The target is the endoribonuclease YbeY from Gammaproteobacteria, and the sequence shown may be one domain of it.

Target: MKKKIDVIRDENINYHEDQFFIDVISYVMNYLSIKNYEIQVVLVNKDDSAYYNGQYRNKYGPTNVLSFDDYKCGQIILCVPIIEFEAVNKQIGIDKYWAFILIHGTLHLCGFDHEYEEDALKMEQIEDQLLDEYFK

Starting binder, a 70-residue miniprotein: QFPLEILSERDGIFLIKVEGEEEPREVTARELEREIHRVSREYLRLKKENGGSISEAFREMPDVLKQAQQ

Structures and binding effects alike are computed here, not measured.

If the starting binder, the first parent, is given L32->W + S55->R + R59->S, it will likely bind the target worse. In the parent, S55 on helix 2 hydrogen-bonds through its backbone to the target's D10 and through its side chain to D48, while R59 forms a salt bridge with D48 and lies against Y51. R55 takes over the salt bridge to D48 but gives up D10, and S59 keeps only Y51. W32, on helix 1, finds no steady contact. The pose also shifts, and H37 loses Y52. A likely reason is that the new arginine replaces one charge pair at the cost of the D10 anchor. The parent is unchanged.

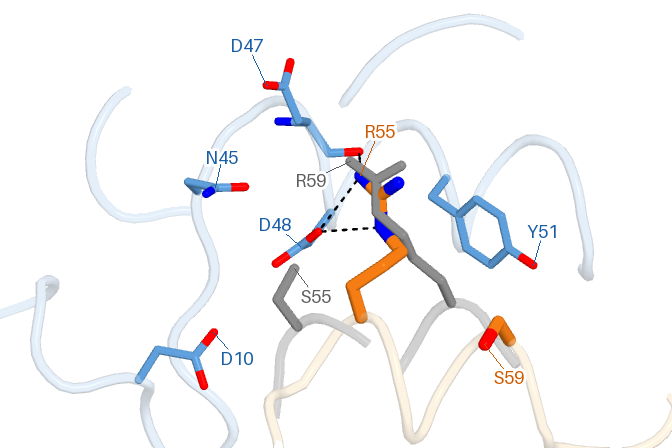
Close-up of S55->R and R59->S, with the old side chains in gray, the new ones in orange and the target's D10, N45, D47, D48 and Y51 in blue. Each close-up shows one of several predicted models, with close polar atoms joined by dashes; the text counts only contacts that most of the models share.

Predicted binding of the target after H37->F + R41->N + L44->W deteriorates. All three residues lie on helix 1. H37 hydrogen-bonds to the target's Y52 and rests on F68; F37 keeps F68 and spreads over D69 to Q75, without the hydrogen bond. R41 pairs with D70, and N41 keeps only hydrogen bonds to Q40. W44 trades I8 for I77 and a hydrogen bond to Q75. The binder moves, leaving its E33 near the like-charged D69. The loss of positive charge opposite D70 probably matters, though the mutations are not separated. The parent stands.

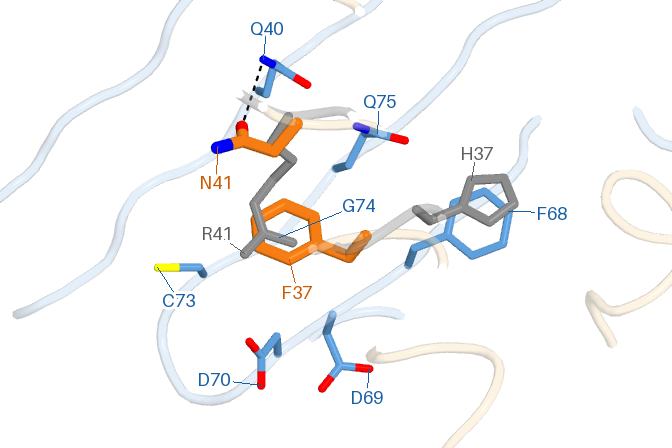
Close-up of H37->F and R41->N beside the target's Q40, F68, D69, D70, C73, G74 and Q75.

For the variant R34->N + S40->K + R45->I, the modelled outcome is a binder likely looser than the parent. On helix 1, R34 forms a salt bridge with the target's D69, whereas N34 only grazes D70. S40 hydrogen-bonds to Q75; K40 reaches Y56 instead. Position 45 makes only marginal contact before and after. The pose shifts, and the binder's H37 loses Y52. Asparagine carries no charge to pair with the acidic D69, which plausibly contributes. The parent is kept.

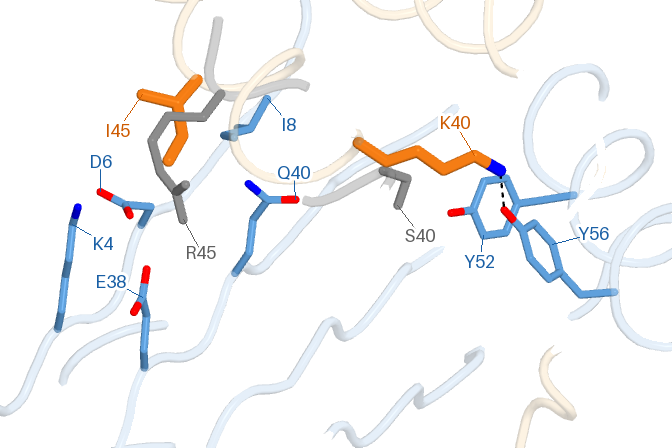
Close-up of R45->I and S40->K beside the target's K4, D6, I8, E38, Q40, Y52 and Y56.

Engagement of the target by the H37->V + L65->V + K66->N variant is predicted to wane. V37 still touches the target's F68 but loses Y52, including the hydrogen bond that histidine makes. On helix 2, L65 rests on Y56, while V65 turns to G54, Q55 and N58. K66 has only slight contact to lose. The binder's M61 gains Y51, Y52 and Y56, but R41 loses its salt bridge with D70. Valine's side chain cannot hydrogen-bond, a probable part of the cost at position 37. The parent does not change.

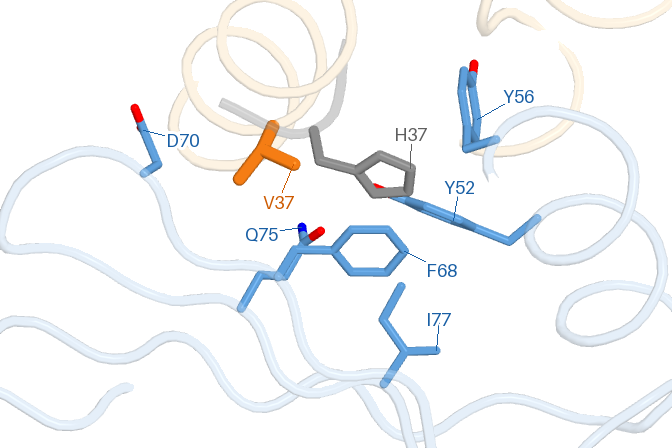
Close-up of H37->V beside the target's Y52, Y56, F68, D70, Q75 and I77.

The variant R41->I + I54->F + R59->Q is flagged as probably looser than the parent, by a large margin. In the parent, R41 pairs with the target's D70, R59 pairs with D48, and I54 on helix 2 sits against I8, R9 and D10. The modelling does not place this variant reliably, so its new contacts cannot be read. One inference is that removing the positive charges opposite D70 and D48 weakens the docking, but the larger F54 may also contribute. The parent remains.

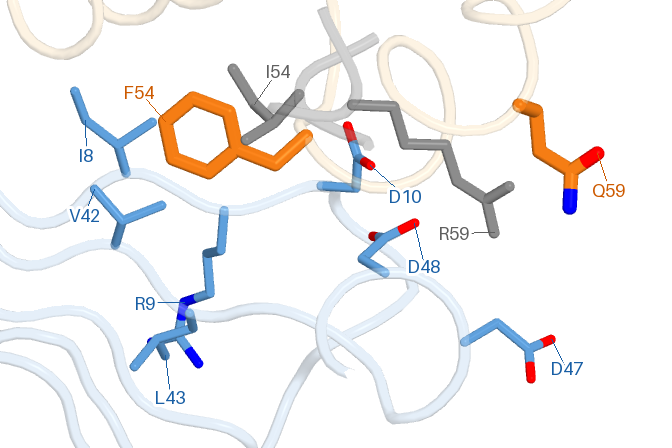
Close-up of I54->F and R59->Q, with the variant laid onto the earlier design's pose, beside the target's I8, R9, D10, V42, L43, D47 and D48.

If the parent is given F58->M + K66->N, it will likely bind the target no differently. F58, on helix 2, lies against the target's V44, D48, Y52 and I77. M58 keeps V44 and I77 but leaves D48 and Y52. N66 loses only a faint touch. The binder's P62 also comes away from Y51 and Y52. Methionine is still large and hydrophobic, which may be enough to hold the V44 and I77 contacts. Neither mutation is carried forward.

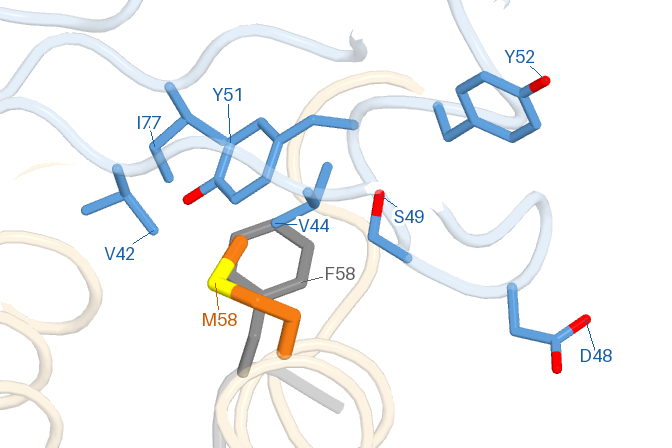
Close-up of F58->M beside the target's V42, V44, D48, S49, Y51, Y52 and I77.

Predicted binding of the target after E33->Y + I54->K + F58->H deteriorates greatly. In the parent, E33 on helix 1 lies against the target's Y56 and F68, I54 against I8, R9 and D10, and F58 against V44, D48, Y52 and I77. No reliable placement emerges for the variant, so what replaces these contacts is unknown. Polar K54 and H58 probably suit the hydrophobic I8, V44 and I77 poorly, but the effect cannot be assigned to one mutation. The parent stays.

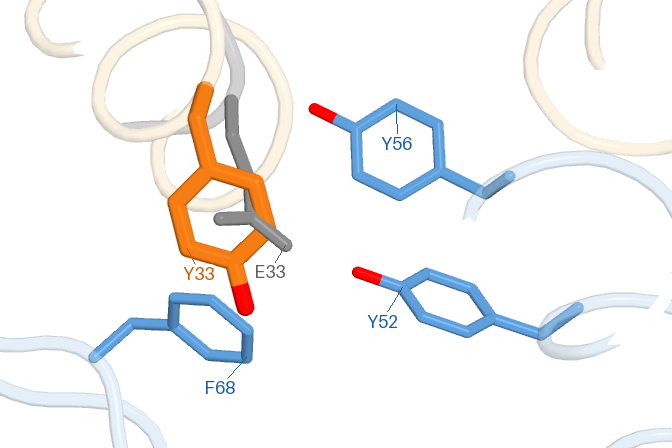
Close-up of E33->Y, with the variant laid onto the earlier design's pose, beside the target's Y52, Y56 and F68.

For the variant I36->Y + P62->D + L65->F, the modelled outcome is a binder likely looser than the parent. I36, on helix 1, rests on the target's Y56, but Y36 only brushes Y52. P62, on helix 2, covers Y51, Y52, Q55 and Y56; D62 holds nothing steadily. F65 exchanges L65's contact with Y56 for one with Y51. A small, charged aspartate is probably a poor substitute for proline among tyrosine rings, though the other changes may share the cost. The parent is retained.

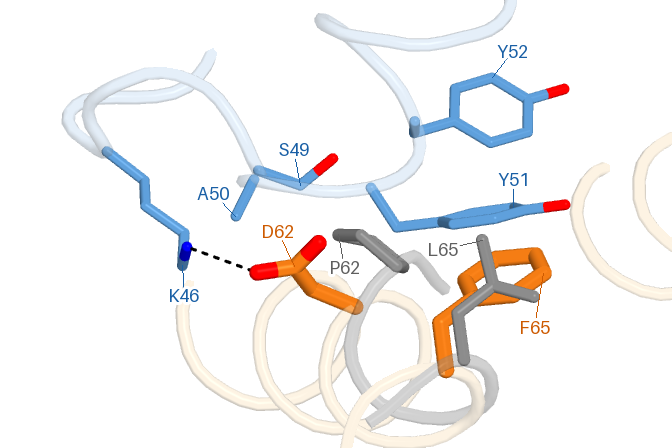
Close-up of P62->D and L65->F, with the old binder laid onto the new pose, beside the target's K46, S49, A50, Y51 and Y52.

Engagement of the target by the K47->A + I54->V + P62->A variant is predicted to intensify. V54 keeps the contacts of I54 with the target's I8, R9 and D10. A62 retains Y51 and Y52 but drops Q55 and Y56. Position 47 touches nothing steadily in either version. Nearby, the binder's M61 and L65 gain Y52, and R59 adds a hydrogen bond to the backbone of D47, while K48 loses its salt bridge with D6. Small A62 may let its neighbors approach the tyrosines, but the gain belongs to the set. All the mutations pass into the new parent.

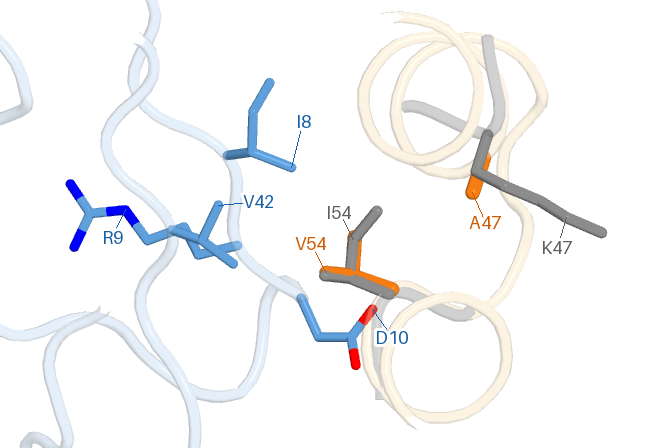
Close-up of I54->V and K47->A beside the target's I8, R9, D10 and V42.

The variant E9->Q + E42->A + M61->V is flagged as probably tighter than the parent. Positions 9, on a strand, and 42, on helix 1, have no steady contact before or after. M61, on helix 2, rests on the target's Y52, and V61 gives this up. Elsewhere, the binder's H37 moves its hydrogen bond from Y52 to Y56, and R45 gains a salt bridge with D6, while S40 loses Q75. These exchanges do not clearly explain the result. The whole set is carried into the new parent.

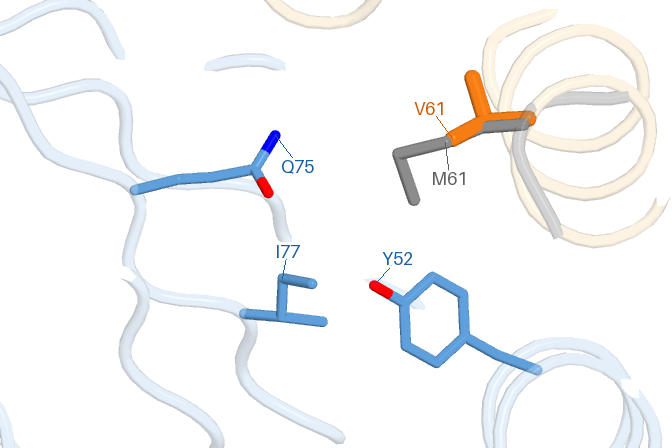
Close-up of M61->V beside the target's Y52, Q75 and I77.

If this parent is given E33->V + A42->E + Q69->S, it will likely bind the target worse. E33 hydrogen-bonds to the target's Y56 and lies against it; V33 keeps only the packing. Near the end of helix 2, Q69 hydrogen-bonds to the backbone of Y56, and S69 reaches nothing steadily. E42 remains without contact. The binder's R45 also loses its salt bridge with D6. Valine cannot hydrogen-bond through its side chain and serine is much shorter than glutamine, so Y56 is probably held less well. The parent is unchanged.

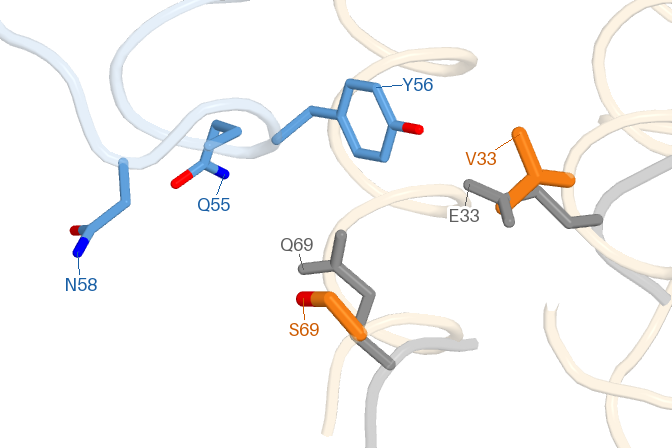
Close-up of E33->V and Q69->S beside the target's Q55, Y56 and N58.

Predicted binding of the target after R45->F + A62->Y + L65->F deteriorates greatly. R45 forms salt bridges with the target's D6 and E38, while F45 merely lies against D6. Y62 keeps Y51 and Y52, adding a hydrogen bond to the backbone of Y51, but loses Q55. F65 loses Y52 and barely reaches Y56, and the binder's E33 and H37 also leave Y56. Phenylalanine cannot replace arginine's charge near acidic residues, a likely contributor among several. The parent holds.

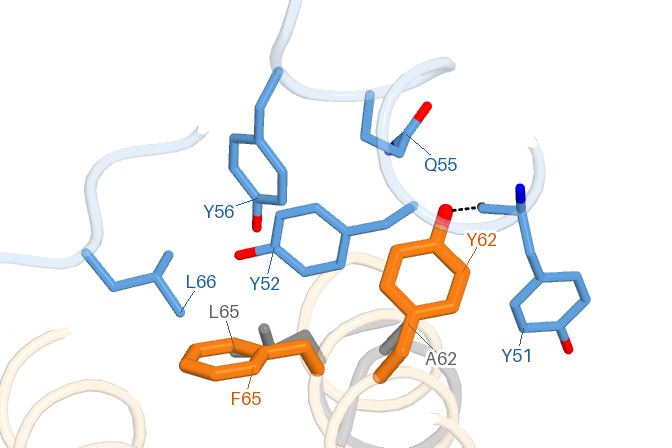
Close-up of A62->Y and L65->F beside the target's Y51, Y52, Q55, Y56 and L66.

For the variant R41->W + R59->Q + A62->K, the modelled outcome is a binder likely much looser than the parent. R41 pairs with the target's D70, R59 pairs with D48, and A62 rests on Y51, Y52 and Q55. The variant has no trustworthy predicted placement, leaving its contacts unknown. Losing both arginine charges opposite acidic residues is a plausible reason, although K62 could also disturb the tyrosine patch. The parent is kept.

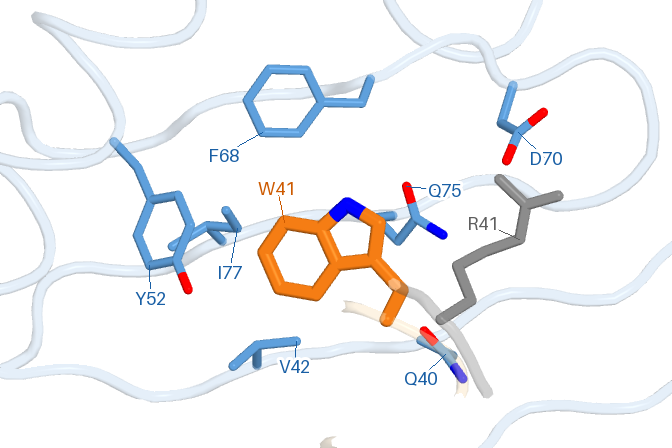
Close-up of R41->W beside the target's Q40, V42, Y52, F68, D70, Q75 and I77.

Engagement of the target by the S53->H + D63->M + L65->Y variant is predicted to wane sharply. On helix 2, D63 hydrogen-bonds to the target's Y51 and Q55, whereas M63 has no steady contact. Y65 keeps Y56 and gains L66 but loses Y52. H53, in the loop between the helices, only skims D10, as S53 does. The binder's E33 and H37 also lose Y56. Methionine cannot supply aspartate's hydrogen bonds, probably one part of the loss. The parent remains as before.

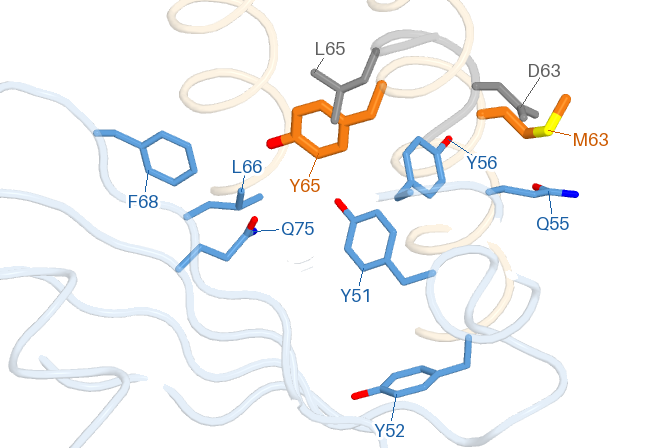
Close-up of L65->Y and D63->M beside the target's Y51, Y52, Q55, Y56, L66, F68 and Q75.

The variant H37->Q + R41->S is flagged as probably much looser than the parent. H37 hydrogen-bonds to the target's Y56 and rests on Y56 and F68; Q37 only skims these residues. S41 preserves the backbone hydrogen bond to Q40 but loses the packing there and the salt bridge with D70. Serine is short and uncharged, so it probably cannot stand in for arginine, but Q37 may contribute as well. Neither mutation enters the parent.

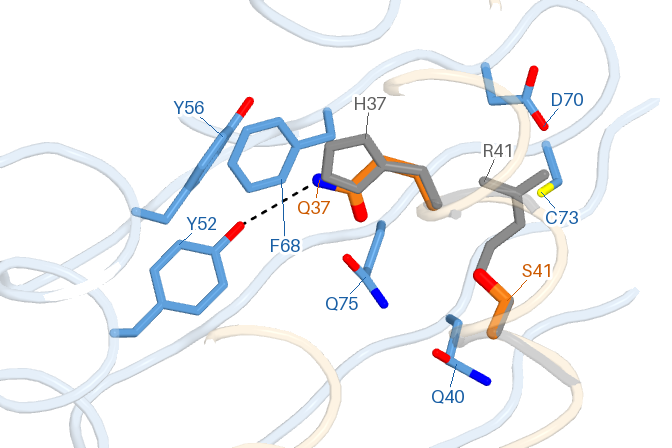
Close-up of R41->S and H37->Q beside the target's Q40, Y52, Y56, F68, D70, C73 and Q75.

If the parent is given R34->L + H37->W + R41->K, it will likely bind the target much worse. W37 spreads over the target's Y52, L66, F68, Q75 and I77 but loses the hydrogen bond to Y56. K41 keeps the backbone bond to Q40 and adds a side-chain bond to the backbone of E38, yet has no salt bridge with D70. L34 loses its own salt bridge there. Leaving the acidic D70 without these charge partners is a plausible reason. The parent does not change.

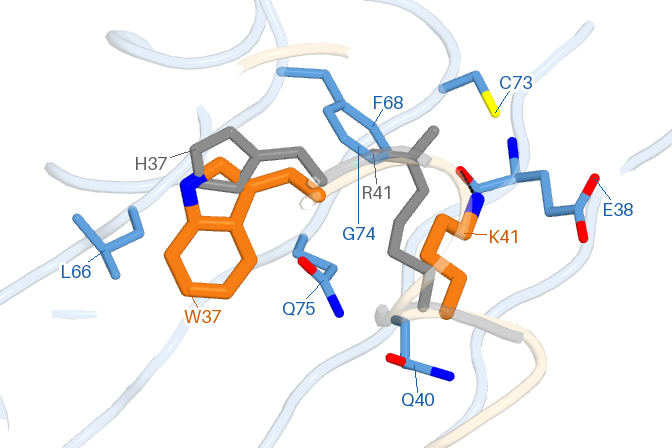
Close-up of R41->K and H37->W beside the target's E38, Q40, L66, F68, C73, G74 and Q75.

Predicted binding of the target after Q9->E + V54->I remains comparable. I54 repeats V54's contacts with the target's I8, R9 and D10, including the backbone hydrogen bond to D10. Position 9 stays clear of the target, and the binder's L44 gains I8. Valine and isoleucine are both branched and hydrophobic, which probably explains why they are interchangeable here. The parent keeps Q9 and V54.

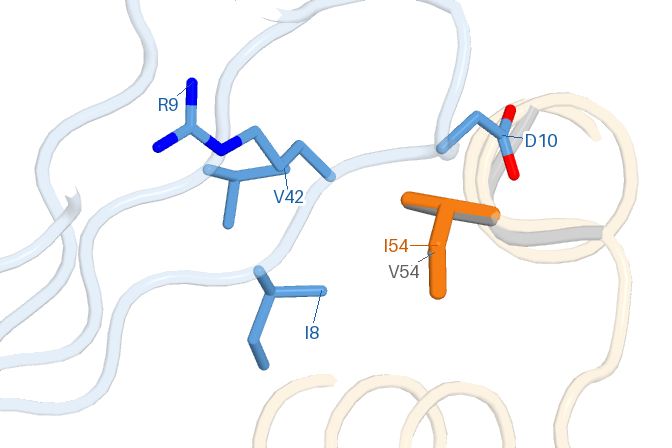
Close-up of V54->I beside the target's I8, R9, D10 and V42.

For the variant E56->A + R59->H + Q69->K, the modelled outcome is a binder likely on par with the parent. H59 replaces R59's salt bridge with a hydrogen bond to the target's D48 and stays against Y51, though it loses the backbone of D47. K69 repeats Q69's hydrogen bond to the backbone of Y56 and its packing there. Position 56 makes no steady contact. Histidine's ability to hydrogen-bond may soften the loss of arginine. The parent is left as it is.

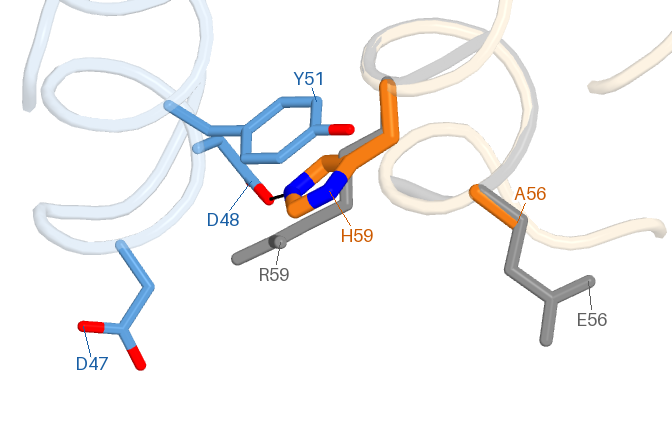
Close-up of R59->H and E56->A beside the target's D47, D48 and Y51.

Engagement of the target by the V54->I + L65->F variant is predicted to intensify. I54 again matches V54 against the target's I8, R9 and D10, and F65 touches the same Y52 and Y56 as L65. The listed contacts therefore do not explain the gain. Since V54->I changes little alongside Q9->E, F65 is the likelier source, perhaps through its larger aromatic surface, but it is not tested alone. Both mutations are carried forward.

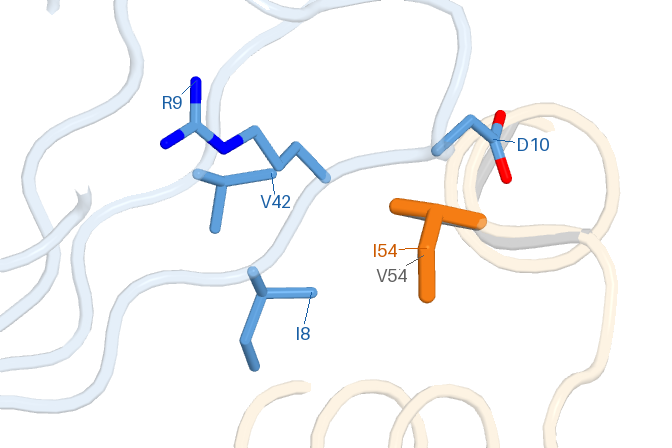
Close-up of V54->I beside the target's I8, R9, D10 and V42.

This last variant is the best design overall, with predicted binding far better than the starting binder's. It differs from the start by E9->Q + E42->A + K47->A + M61->V + P62->A + L65->F; position 54 is isoleucine once more.

Final binder: QFPLEILSQRDGIFLIKVEGEEEPREVTARELEREIHRVSRAYLRLAKENGGSISEAFREVADVFKQAQQ

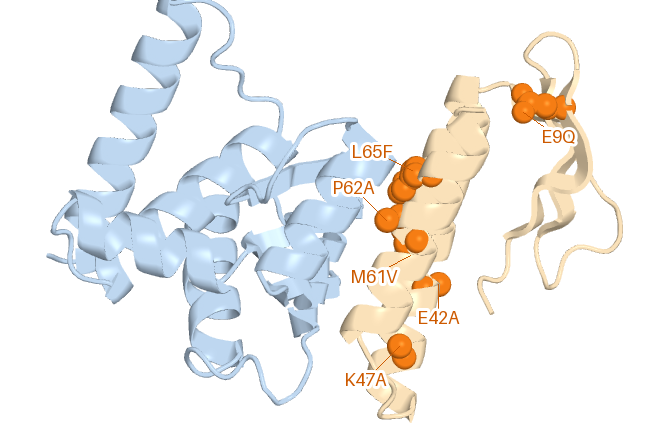
The whole final complex, with the target in pale blue, the binder in pale orange and the side chains that differ from the start as orange spheres.

The predictions favor a binder that answers the target's acidic residues with positive charge and its tyrosines with closely fitted, mostly hydrophobic side chains. On helix 1, arginine at 41 is the clearest preference: asparagine, isoleucine, tryptophan, serine and even lysine all appear only in weaker variants, though always beside other mutations. Arginine at 34, facing D69 or D70, and histidine at 37, facing Y52 or Y56 and F68, follow the same pattern with the same doubt. E33 is best kept for its hydrogen bond to Y56.

On helix 2, position 54 wants a branched hydrophobic residue, valine or isoleucine, against I8, R9 and D10; phenylalanine and lysine there accompany large losses. Position 58 wants a large hydrophobic side chain and tolerates methionine. S55 and D63 appear worth keeping for their hydrogen bonds to D48 and to Y51 and Q55. Position 59 favors arginine, with histidine tolerated and serine or glutamine found only in weaker variants. At 69, glutamine or lysine can reach the backbone of Y56, whereas serine cannot.

Positions 62 and 65 are best considered together. Small alanine at 62 suits the tyrosine patch, while aspartate, tyrosine and lysine appear only in weaker variants. Phenylalanine at 65 accompanies a gain beside A62 but losses beside D62 or Y62, so its value seems to depend on its surroundings. Above all, the predictions advise against stripping charge from the arginines that face D48 and D70, placing polar groups against I8, V44 and I77, or crowding Y51 and Y52 from position 62.